# A minibinder against a hemerythrin family protein

The starting design is a 68-residue minibinder with two helices, set against a largely helical face of a hemerythrin family protein from Treponemataceae. All structures and binding outcomes here are computed predictions, not measurements.

Target sequence: MENILTWKDELATGFADVDLQHKKLILIINDIHVAMNEPETTYATGMAKALKRLTEYTYYHFEEEEKFMKLHDYPEFEAHHLEHQSFIEQVGKQIKTLSKANSEDGFLFYRFLGSWLINHIAKSDQAWASFVSEKTLND

Starting binder: QNEKKKKKIILSFLKLQLTTAEFILSIVQEVLKNSSDNDKDTDELKELQFLLQDEIDDIREMIKELKQ

Co-folded model of the target and the binder:
């Protein structure tokens, strides 16, 4: 029963839209975990659905988050953008290694997604959230 | 400069979508190769195969146009 990524209140940025998007990403990553454990007859359709949701929602979320950082003149925007870029590229690399018969690769992919998201939210997202919170308090 | 960064991230997402579609297509093709054509359970996979090929073709065209 370990292995299910769950929301924790310490991940909250304090910005409701972003926190909802982060919660949604957690659900999407868990759907990938479920799809990886599907029987052979439903595995392809389950993975197609889950990976499509991951790709599309990640694009939406990164675009929204970066727009918010730019709106508030977050000084470390470029470094944050590179983290988003690196994730997109790493996901693609990991999918290429998922080929078929190795259940360990699927588990490592899920662990990569969960670990990246939690660390990114807990560190990089807290950094812009703290900056924006301080800026809006002084306005 | 902002247009160049937007182009780069869009290209990265298109490449990810392509990789994803190709991965799923390879799984679908393997399952269908090992299945009987009379199996009702394969109808959904045959539809997915068609949609994935169409999606792959579209994504490749979008990548080509973006790189121009």
């Amino acid at each position: 029963m370990e292995n299910i990524l769950t929301w924790k209140d310490e991940l909250a940025t304090g910005f409701a839209d972003v926190d909802l998007q982060h919660k949604k990403l957690i659900l999407i990553i868990n759907d990938i975990h479920v799809a990886m454990n599907e029987p052979e007859t439903t595995y392809a359709t389950g993975m197609a659905k889950a990976l499509k949701r991951l790709t599309e929602y990640t694009y939406y979320h990164f675009e929204e988050e970066e727009k918010f950082m730019k709106l508030h003149d977050y000084p470390e925007f470029e470094a944050h953008h590179l983290e988003h870029q690196s994730f997109i590229e790493q996901v693609g690399k990991q999918i290429k290694t998922l080929s078929k018969a190795n259940s360990e690769d699927g588990f490592l992919f899920y662990r990569f997604l969960g670990s990246w998201l939690i660390n990114h939210i807990a560190k990089s997202d807290q950094a812009w959230a703290s900056f924006v919170s301080e800026k809006t308090l002084n306005d | 400069q902002n247009e160049k960064k937007k182009k780069k991230i869009i290209l990265s997402f298109l490449k990810l979508q392509l990789t994803t579609a190709e991965f799923i297509l390879s799984i679908v093709q393997e399952v269908l190769k090992n299945s009987s054509d009379n199996d009702k359970d394969t109808d959904e996979l045959k539809e997915l195969q068609f949609l994935l090929q169409d999606e792959i073709d579209d994504i490749r065209e979008m990548i080509k146009e973006l790189k121009q």

Helix 1 supplies most of the interface. Near its beginning, the binder's Lys5 forms a salt bridge with target Glu78. Binder residues Ile9, Phe13, Leu16, Thr19, Thr20, Phe23, Ile24 and Ile27 then follow a mostly nonpolar track, from the target's His81 past Tyr59, Ile88 and Leu51 to Tyr43. On helix 2, Leu48 rests on target Thr45 and Glu55 pairs with target Lys52.

Each mutant is built on the best design so far, and its changes carry forward only if predicted binding improves.

## The face of helix 1 and its flanking charges

The binder with N2Y/K5G/F13N/L45S is predicted to bind more weakly than the starting design. Phe13 sits among the target's Thr58, Tyr59, Phe62 and Ile88, whereas the small, polar Asn13 keeps only Tyr59. Gly5 trades the salt bridge for a backbone hydrogen bond to target His81. These losses may outweigh Tyr2's new packing against target Lys70 and Phe77.

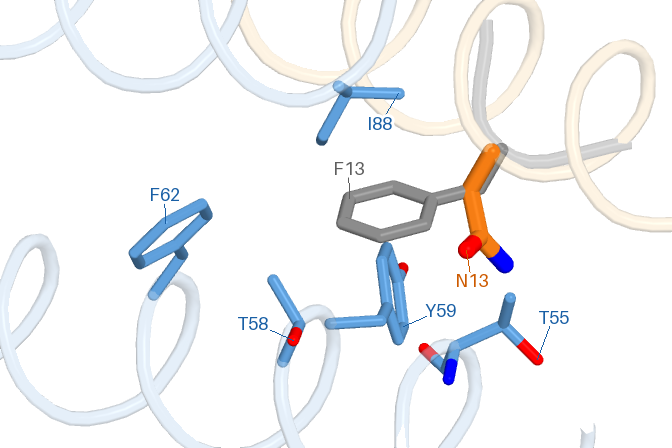
F13N beside target Thr58, Tyr59, Phe62 and Ile88, with the old side chain gray, the new one orange and target residues blue. Dashes in these pictures mark polar contacts in a single prediction; only those that persist from model to model count as bonds in the text.

Between K8I/E55V and the starting design, the predicted advantage goes to the starting design. Binder position 8 only grazes target Gln85 with either side chain. Val55 cannot pair with target Lys52, and valine also suits helices less well than glutamate, so either effect could contribute.

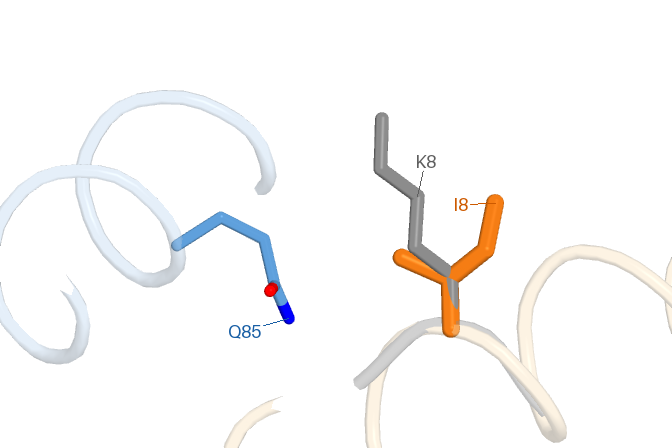
K8I beside target Gln85.

F13I/F23M/L48F makes a far worse binder in the prediction, with no reliable placement on the target. It removes both aromatic rings from helix 1, including that of Phe23, which lies against target Leu51, Ile95 and Leu98. Losing those broad surfaces is a plausible cause, though the larger residue at binder position 48 cannot be excluded.

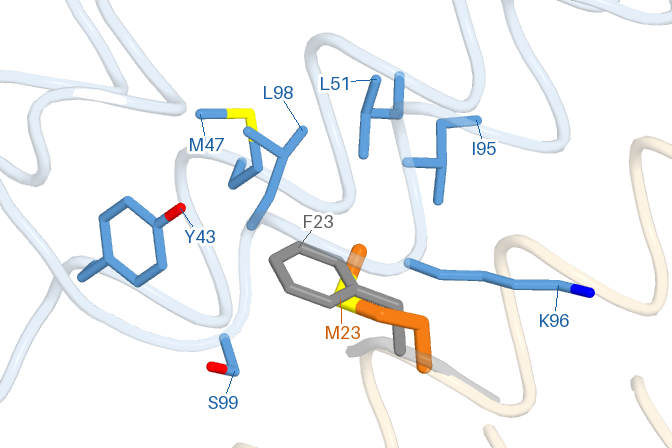
F23M among target Tyr43, Met47, Leu51, Ile95 and Leu98.

F13W/I24V appears to leave predicted binding about where it started. Trp13 reaches the same target residues as phenylalanine, suggesting room for a larger ring. The shorter Val24 keeps target Ala48 but lets go of Met47, which the binder's Phe23 picks up.

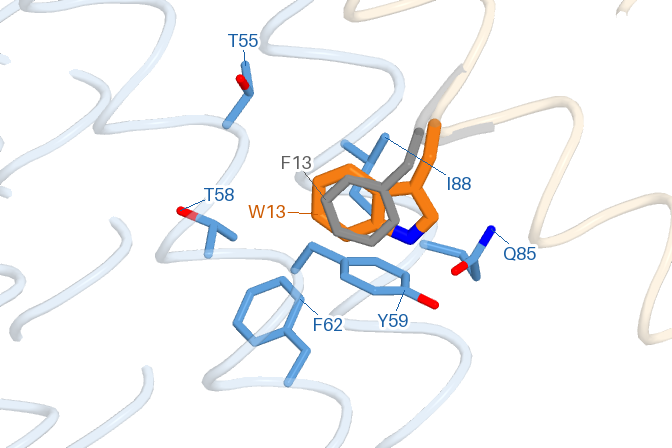
F13W among target Thr58, Tyr59, Phe62 and Ile88.

Compared with the starting design, I10Y/S12A is computed to bind better. Both positions begin on the fringe of the interface. Now Tyr10 packs against target Tyr59, and Ala12 against target Ile88 and Glu89, although the binder's Phe13 loses target Thr58 and Ile88. An added ring and a helix-friendly alanine could each help. This mutant becomes the best design so far.

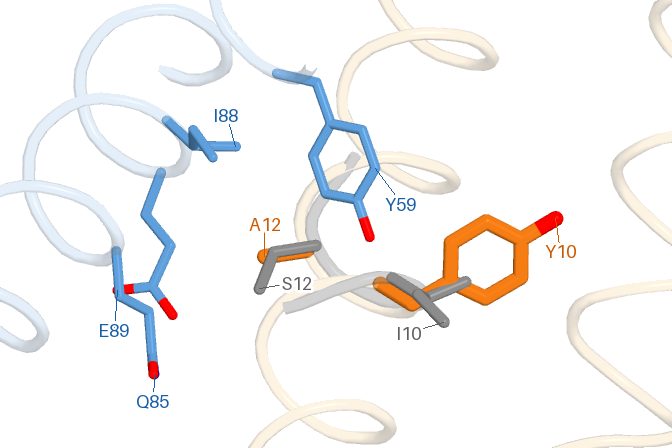
I10Y and S12A with target Tyr59, Gln85, Ile88 and Glu89.

With I9S/Y10I/T20Q, the binder is expected to hold the target about as firmly as the best design so far. Packing shrinks at binder positions 9 and 10, but Ser9 hydrogen-bonds to target His81 and Gln20 to target Thr55, while Phe13 regains its earlier contacts. The gains and losses may cancel. Tyr10 stays in the working design.

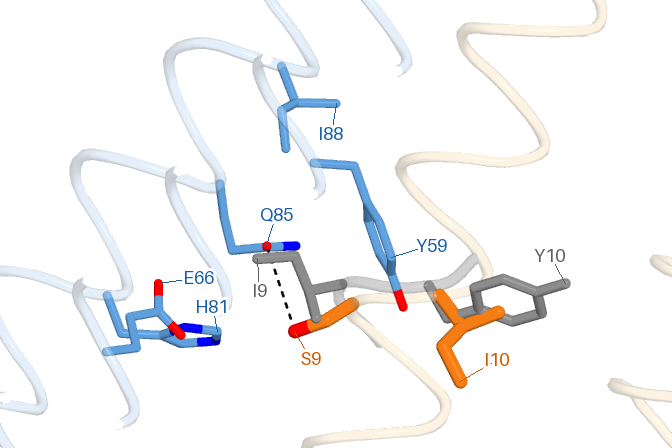
I9S and Y10I near target Tyr59, His81, Gln85 and Ile88.

## Around the target's Thr45 and Leu51

The binder with T20S/S26D/L48I is a weaker predicted match than the best design so far. Ser20 still meets target Leu51, though with one methyl group fewer, and Ile48 only brushes target Thr45. Asp26 has no lasting partner. Thinner packing may be the cost, despite a new salt bridge from binder Glu30 to target Lys100.

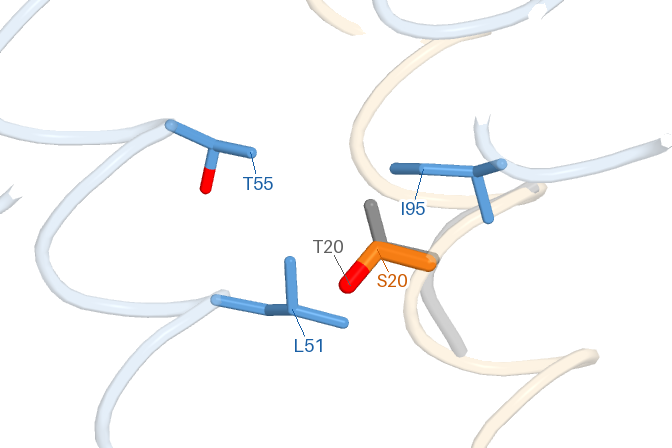
T20S near target Leu51, Thr55 and Ile95.

N2E/E44D/L45F/L48F against the best design so far is a predicted tie. Glu2 gains a salt bridge to target Lys70, and Phe48 spreads across target Ala44 and Thr45. Phe45 makes only glancing contact, and Asp44 nothing steady. Extra contact along these edges brings no clear net benefit.

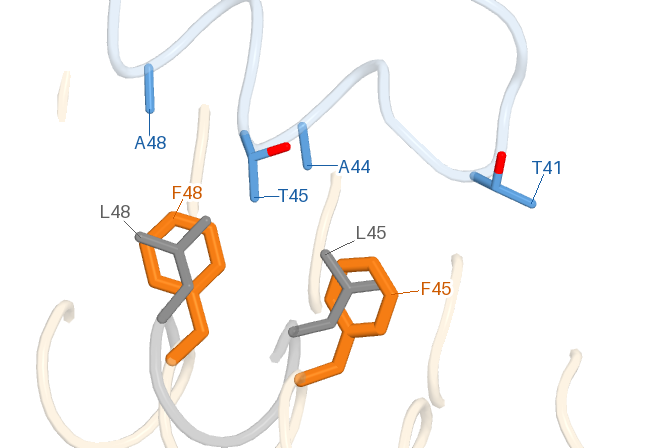
L45F and L48F beside target Thr41, Ala44, Thr45 and Ala48.

K5R/F23L/L48V is modelled as a far worse binder, and its position on the target becomes uncertain. Arg5 preserves the positive charge, so suspicion falls more on the smaller side chains. Leu23 offers less surface to the patch around target Leu51, Ile95 and Leu98, and Val48 has less reach toward target Thr45.

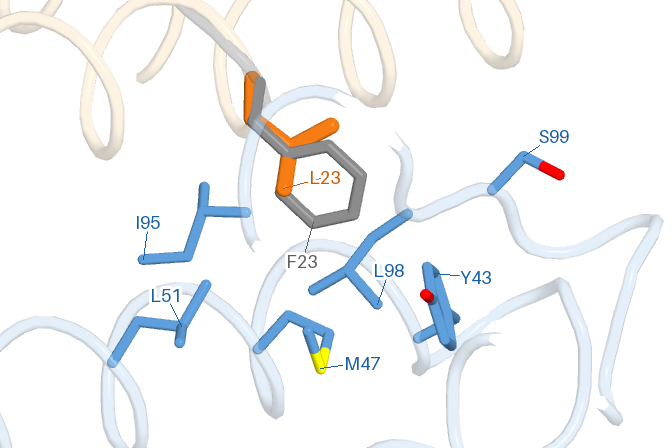
F23L among target Met47, Leu51, Ile95 and Leu98.

## The middle of helix 1 and its neighbors

L16Q/I24Y appears to impair predicted binding severely, leaving no dependable bound structure. Leu16 normally nestles against target Thr55, Ile88 and Val91, a mostly nonpolar setting that probably suits glutamine's amide poorly. Tyr24 may also be too bulky for the spot over target Met47 and Ala48.

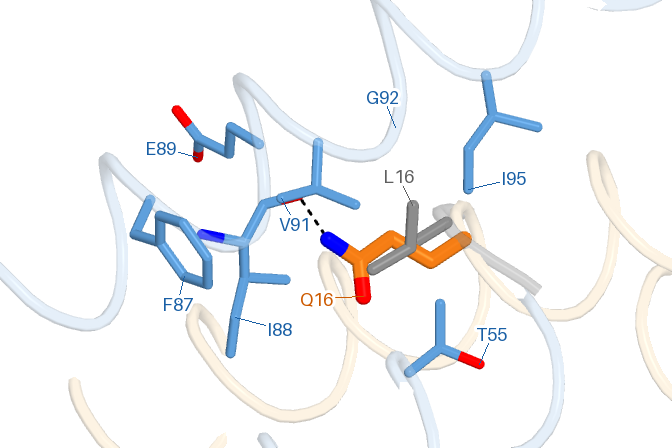
L16Q among target Thr55, Ile88, Val91 and Ile95.

Set against the best design so far, I9T/L16A comes out far worse in the prediction. Thr9 finds hydrogen bonds to target His81 and Gln85, but Ala16 scarcely reaches target Thr55 and Ile88 and loses Val91. A lone methyl group likely leaves empty much of the space that leucine fills.

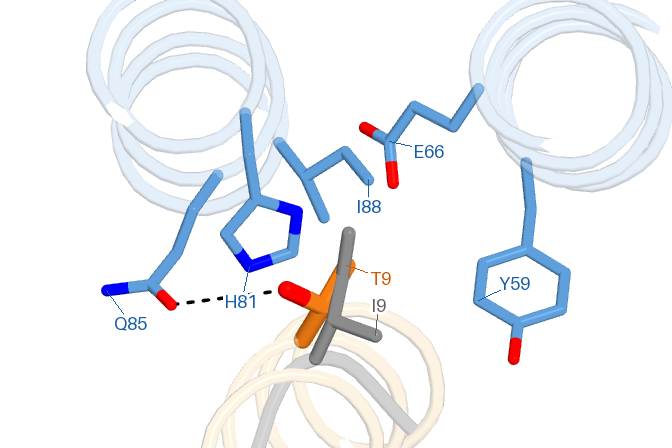
I9T near target Tyr59, His81, Gln85 and Ile88.

With I9L/L48A, the binder is predicted to hold the target less firmly. Leu9 keeps target Ile88 and exchanges His81 and Gln85 for Tyr59, while Ala48 loses touch with target Thr45. Helix 2 may need that foothold, but this mutant cannot separate the two changes.

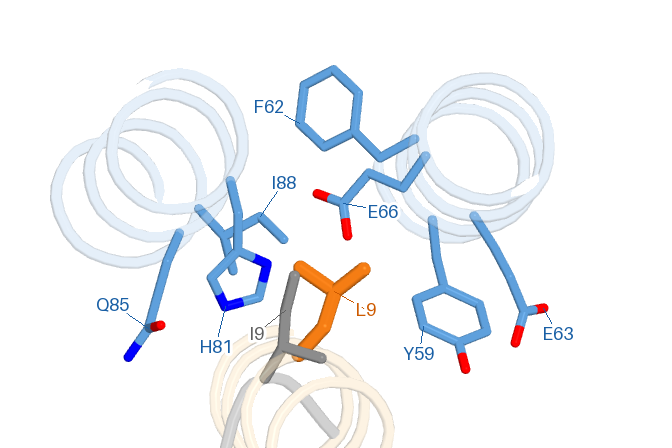
I9L with target Tyr59, Phe62, His81 and Ile88.

The binder with I24L/I27Y is expected to be weaker than the best design so far. Leu24 still meets target Met47 and Ala48, and Tyr27 still meets target Tyr43 and Ala44. The contacts do not explain the drop.

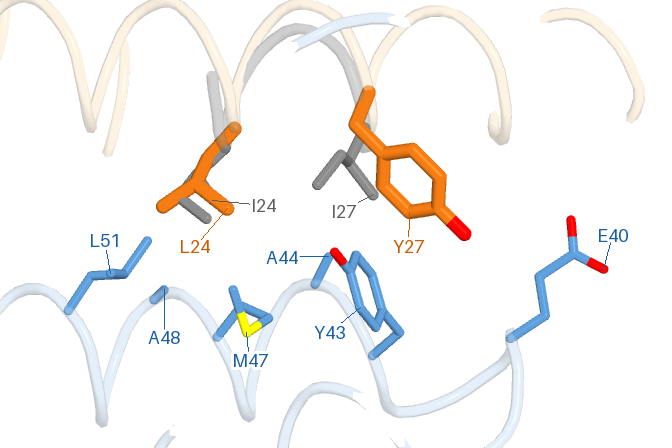
I24L and I27Y beside target Tyr43, Ala44, Met47 and Ala48.

Between N2Q/L16R/I24Y/E55Y and the best design so far, the prediction heavily favors the latter, and the mutant has no trustworthy docking position. Arg16 would bring a long, charged side chain into leucine's nonpolar site. The bulk of Tyr24 and the removal of target Lys52's acidic partner may add to the damage.

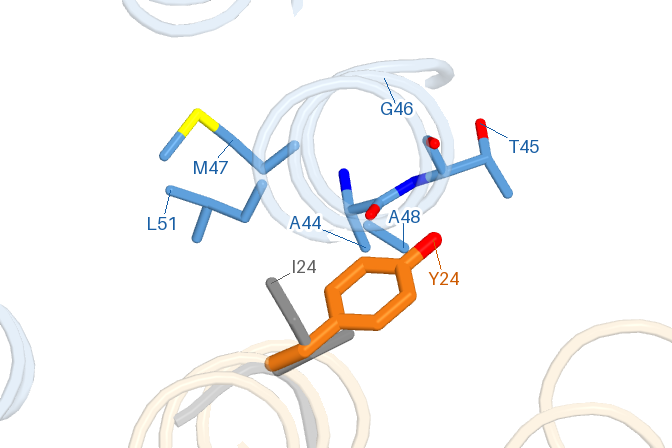
I24Y, overlaid on the earlier design's pose, near target Ala44, Met47, Ala48 and Leu51.

I9T/L16F gives a far worse predicted binder. Phe16 touches the same target residues as leucine, Thr55, Ile88 and Val91, so any fault there may lie in its flat, rigid shape. Thr9 hydrogen-bonds to target His81 but gives up Ile88, and it could share the blame.

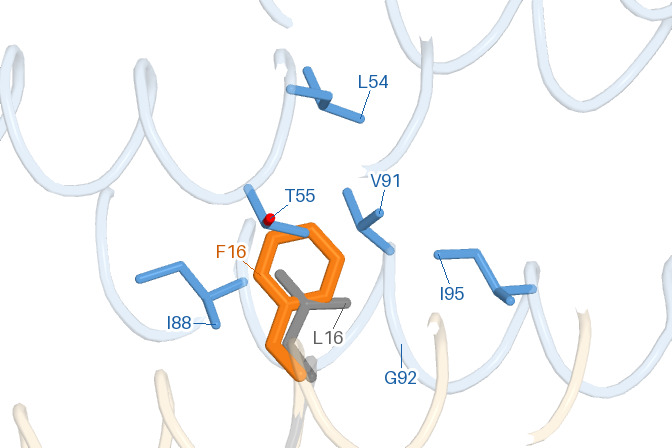
L16F among target Thr55, Ile88, Val91 and Gly92.

## Around the target's Tyr59 and the ends of the interface

I9L/F13Y/D41H appears to improve predicted binding. Where Phe13 rests on target Tyr59 alone, Tyr13 also reaches Thr55 and Glu56, a partly polar surface that may suit a ring with a hydroxyl. Leu9 lies against target Tyr59, His84 and Ile88, and His41 brings the binder's loop onto target Thr41. All three changes carry forward, with the credit undivided.

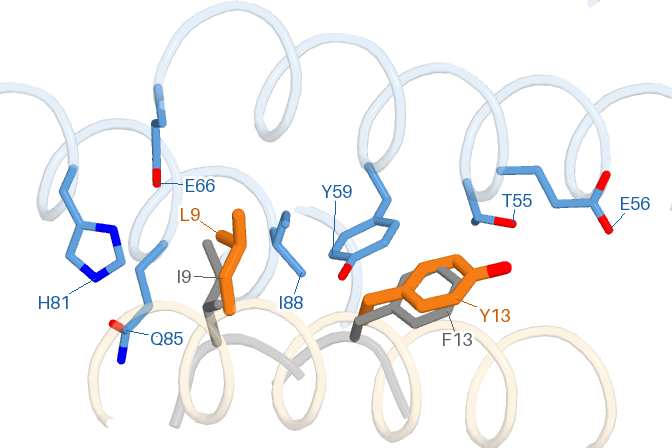
I9L and F13Y with target Thr55, Glu56, Tyr59 and Ile88.

Relative to that new best, K5A/T20V/I27Q/T42Y is computed to bind better. Ala5 gives up the salt bridge to target Glu78 and tucks against target Phe77 and His81. Val20 replaces threonine's hydroxyl with a methyl, plausibly a better neighbor for target Leu51. Gln27 keeps target Tyr43 and Ala44, while Tyr42 makes no lasting contact. This mutant becomes the best design so far.

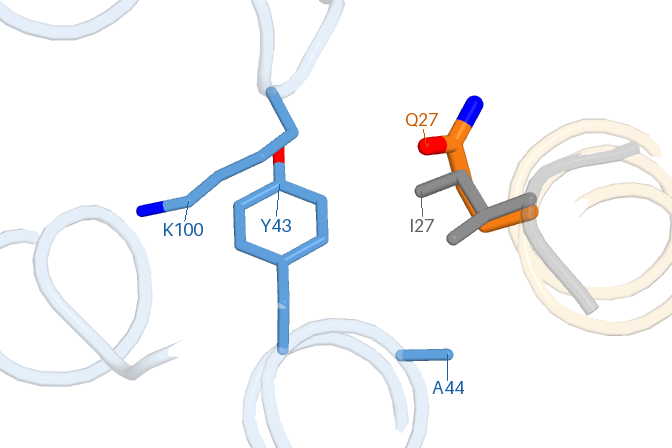
I27Q beside target Tyr43, Ala44 and Lys100.

With V28A/E30A, the modelled grip on the target is about as firm as before. Binder position 28 only skims target Ala44 either way, and position 30 has no steady partner. Elsewhere, Gln27 gains a hydrogen bond to the backbone of target Ser99, and the binder's Glu55 loses its salt bridge. Neither change is kept.

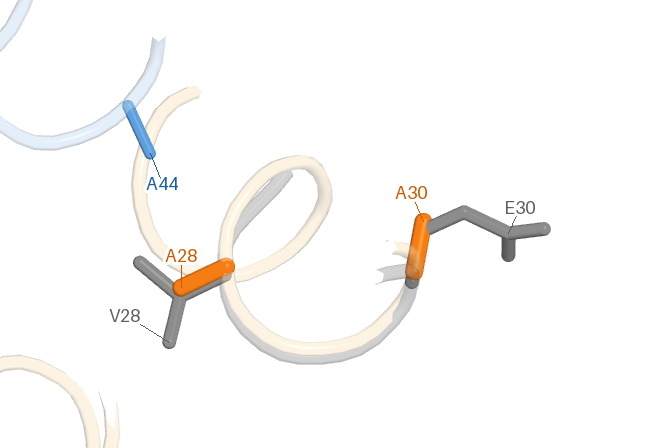
V28A and E30A with target Ala44.

The binder with K6H/L52P is predicted to be weaker than the best design so far. His6 gains a hydrogen bond to target Glu63, while Pro52 loses leucine's light touch on target Lys52. Proline cannot donate the backbone hydrogen bond that a helix relies on, so disruption of helix 2 is a reasonable explanation.

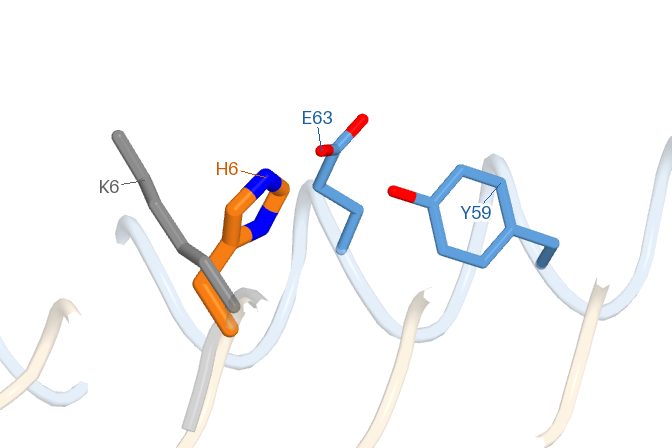
K6H near target Tyr59 and Glu63.

## What this target wants from a binder

The best design overall carries K5A/I9L/I10Y/S12A/F13Y/T20V/I27Q/D41H/T42Y. It is predicted to bind far better than the starting design, and its interface is modelled with confidence.

Final binder: QNEKAKKKLYLAYLKLQLTVAEFILSQVQEVLKNSSDNDKHYDELKELQFLLQDEIDDIREMIKELKQ

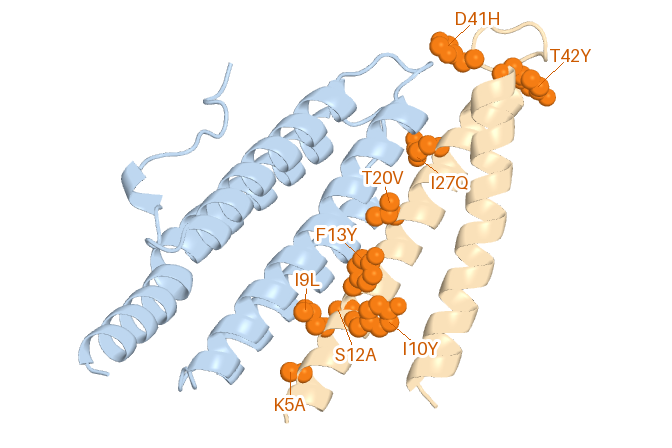
The final complex, with the target pale blue, the binder pale orange and side chains that differ from the start as orange spheres.

The predictions favor a long helix with a closely fitted nonpolar center. On the binder, that means Leu16 against target Thr55, Ile88 and Val91, and Phe23 against target Tyr43, Met47, Leu51, Ile95 and Leu98. Every mutant replacing either fares far worse, though each also carries other changes.

Around target Tyr59, the favored binder residues are Leu9, Tyr10 and an aromatic ring at position 13, with tyrosine in the best combination. Small alanines suit binder positions 5 and 12, and medium nonpolar side chains suit 20 and 24. At the edge, binder position 27 accepts a polar glutamine. On helix 2, leucine at 48 maintains contact with target Thr45, and phenylalanine can be tolerated there.

The predictions argue against making binder position 16 smaller, aromatic, polar or charged, and against removing the rings at 13 and 23. More tentatively, they discourage tyrosine at 24, short side chains at 48 and proline within helix 2. Salt bridges look more negotiable: the best design keeps the one from its Glu55 but drops the one from position 5, and new polar contacts often come with no predicted gain. Fit along helix 1 appears to come first.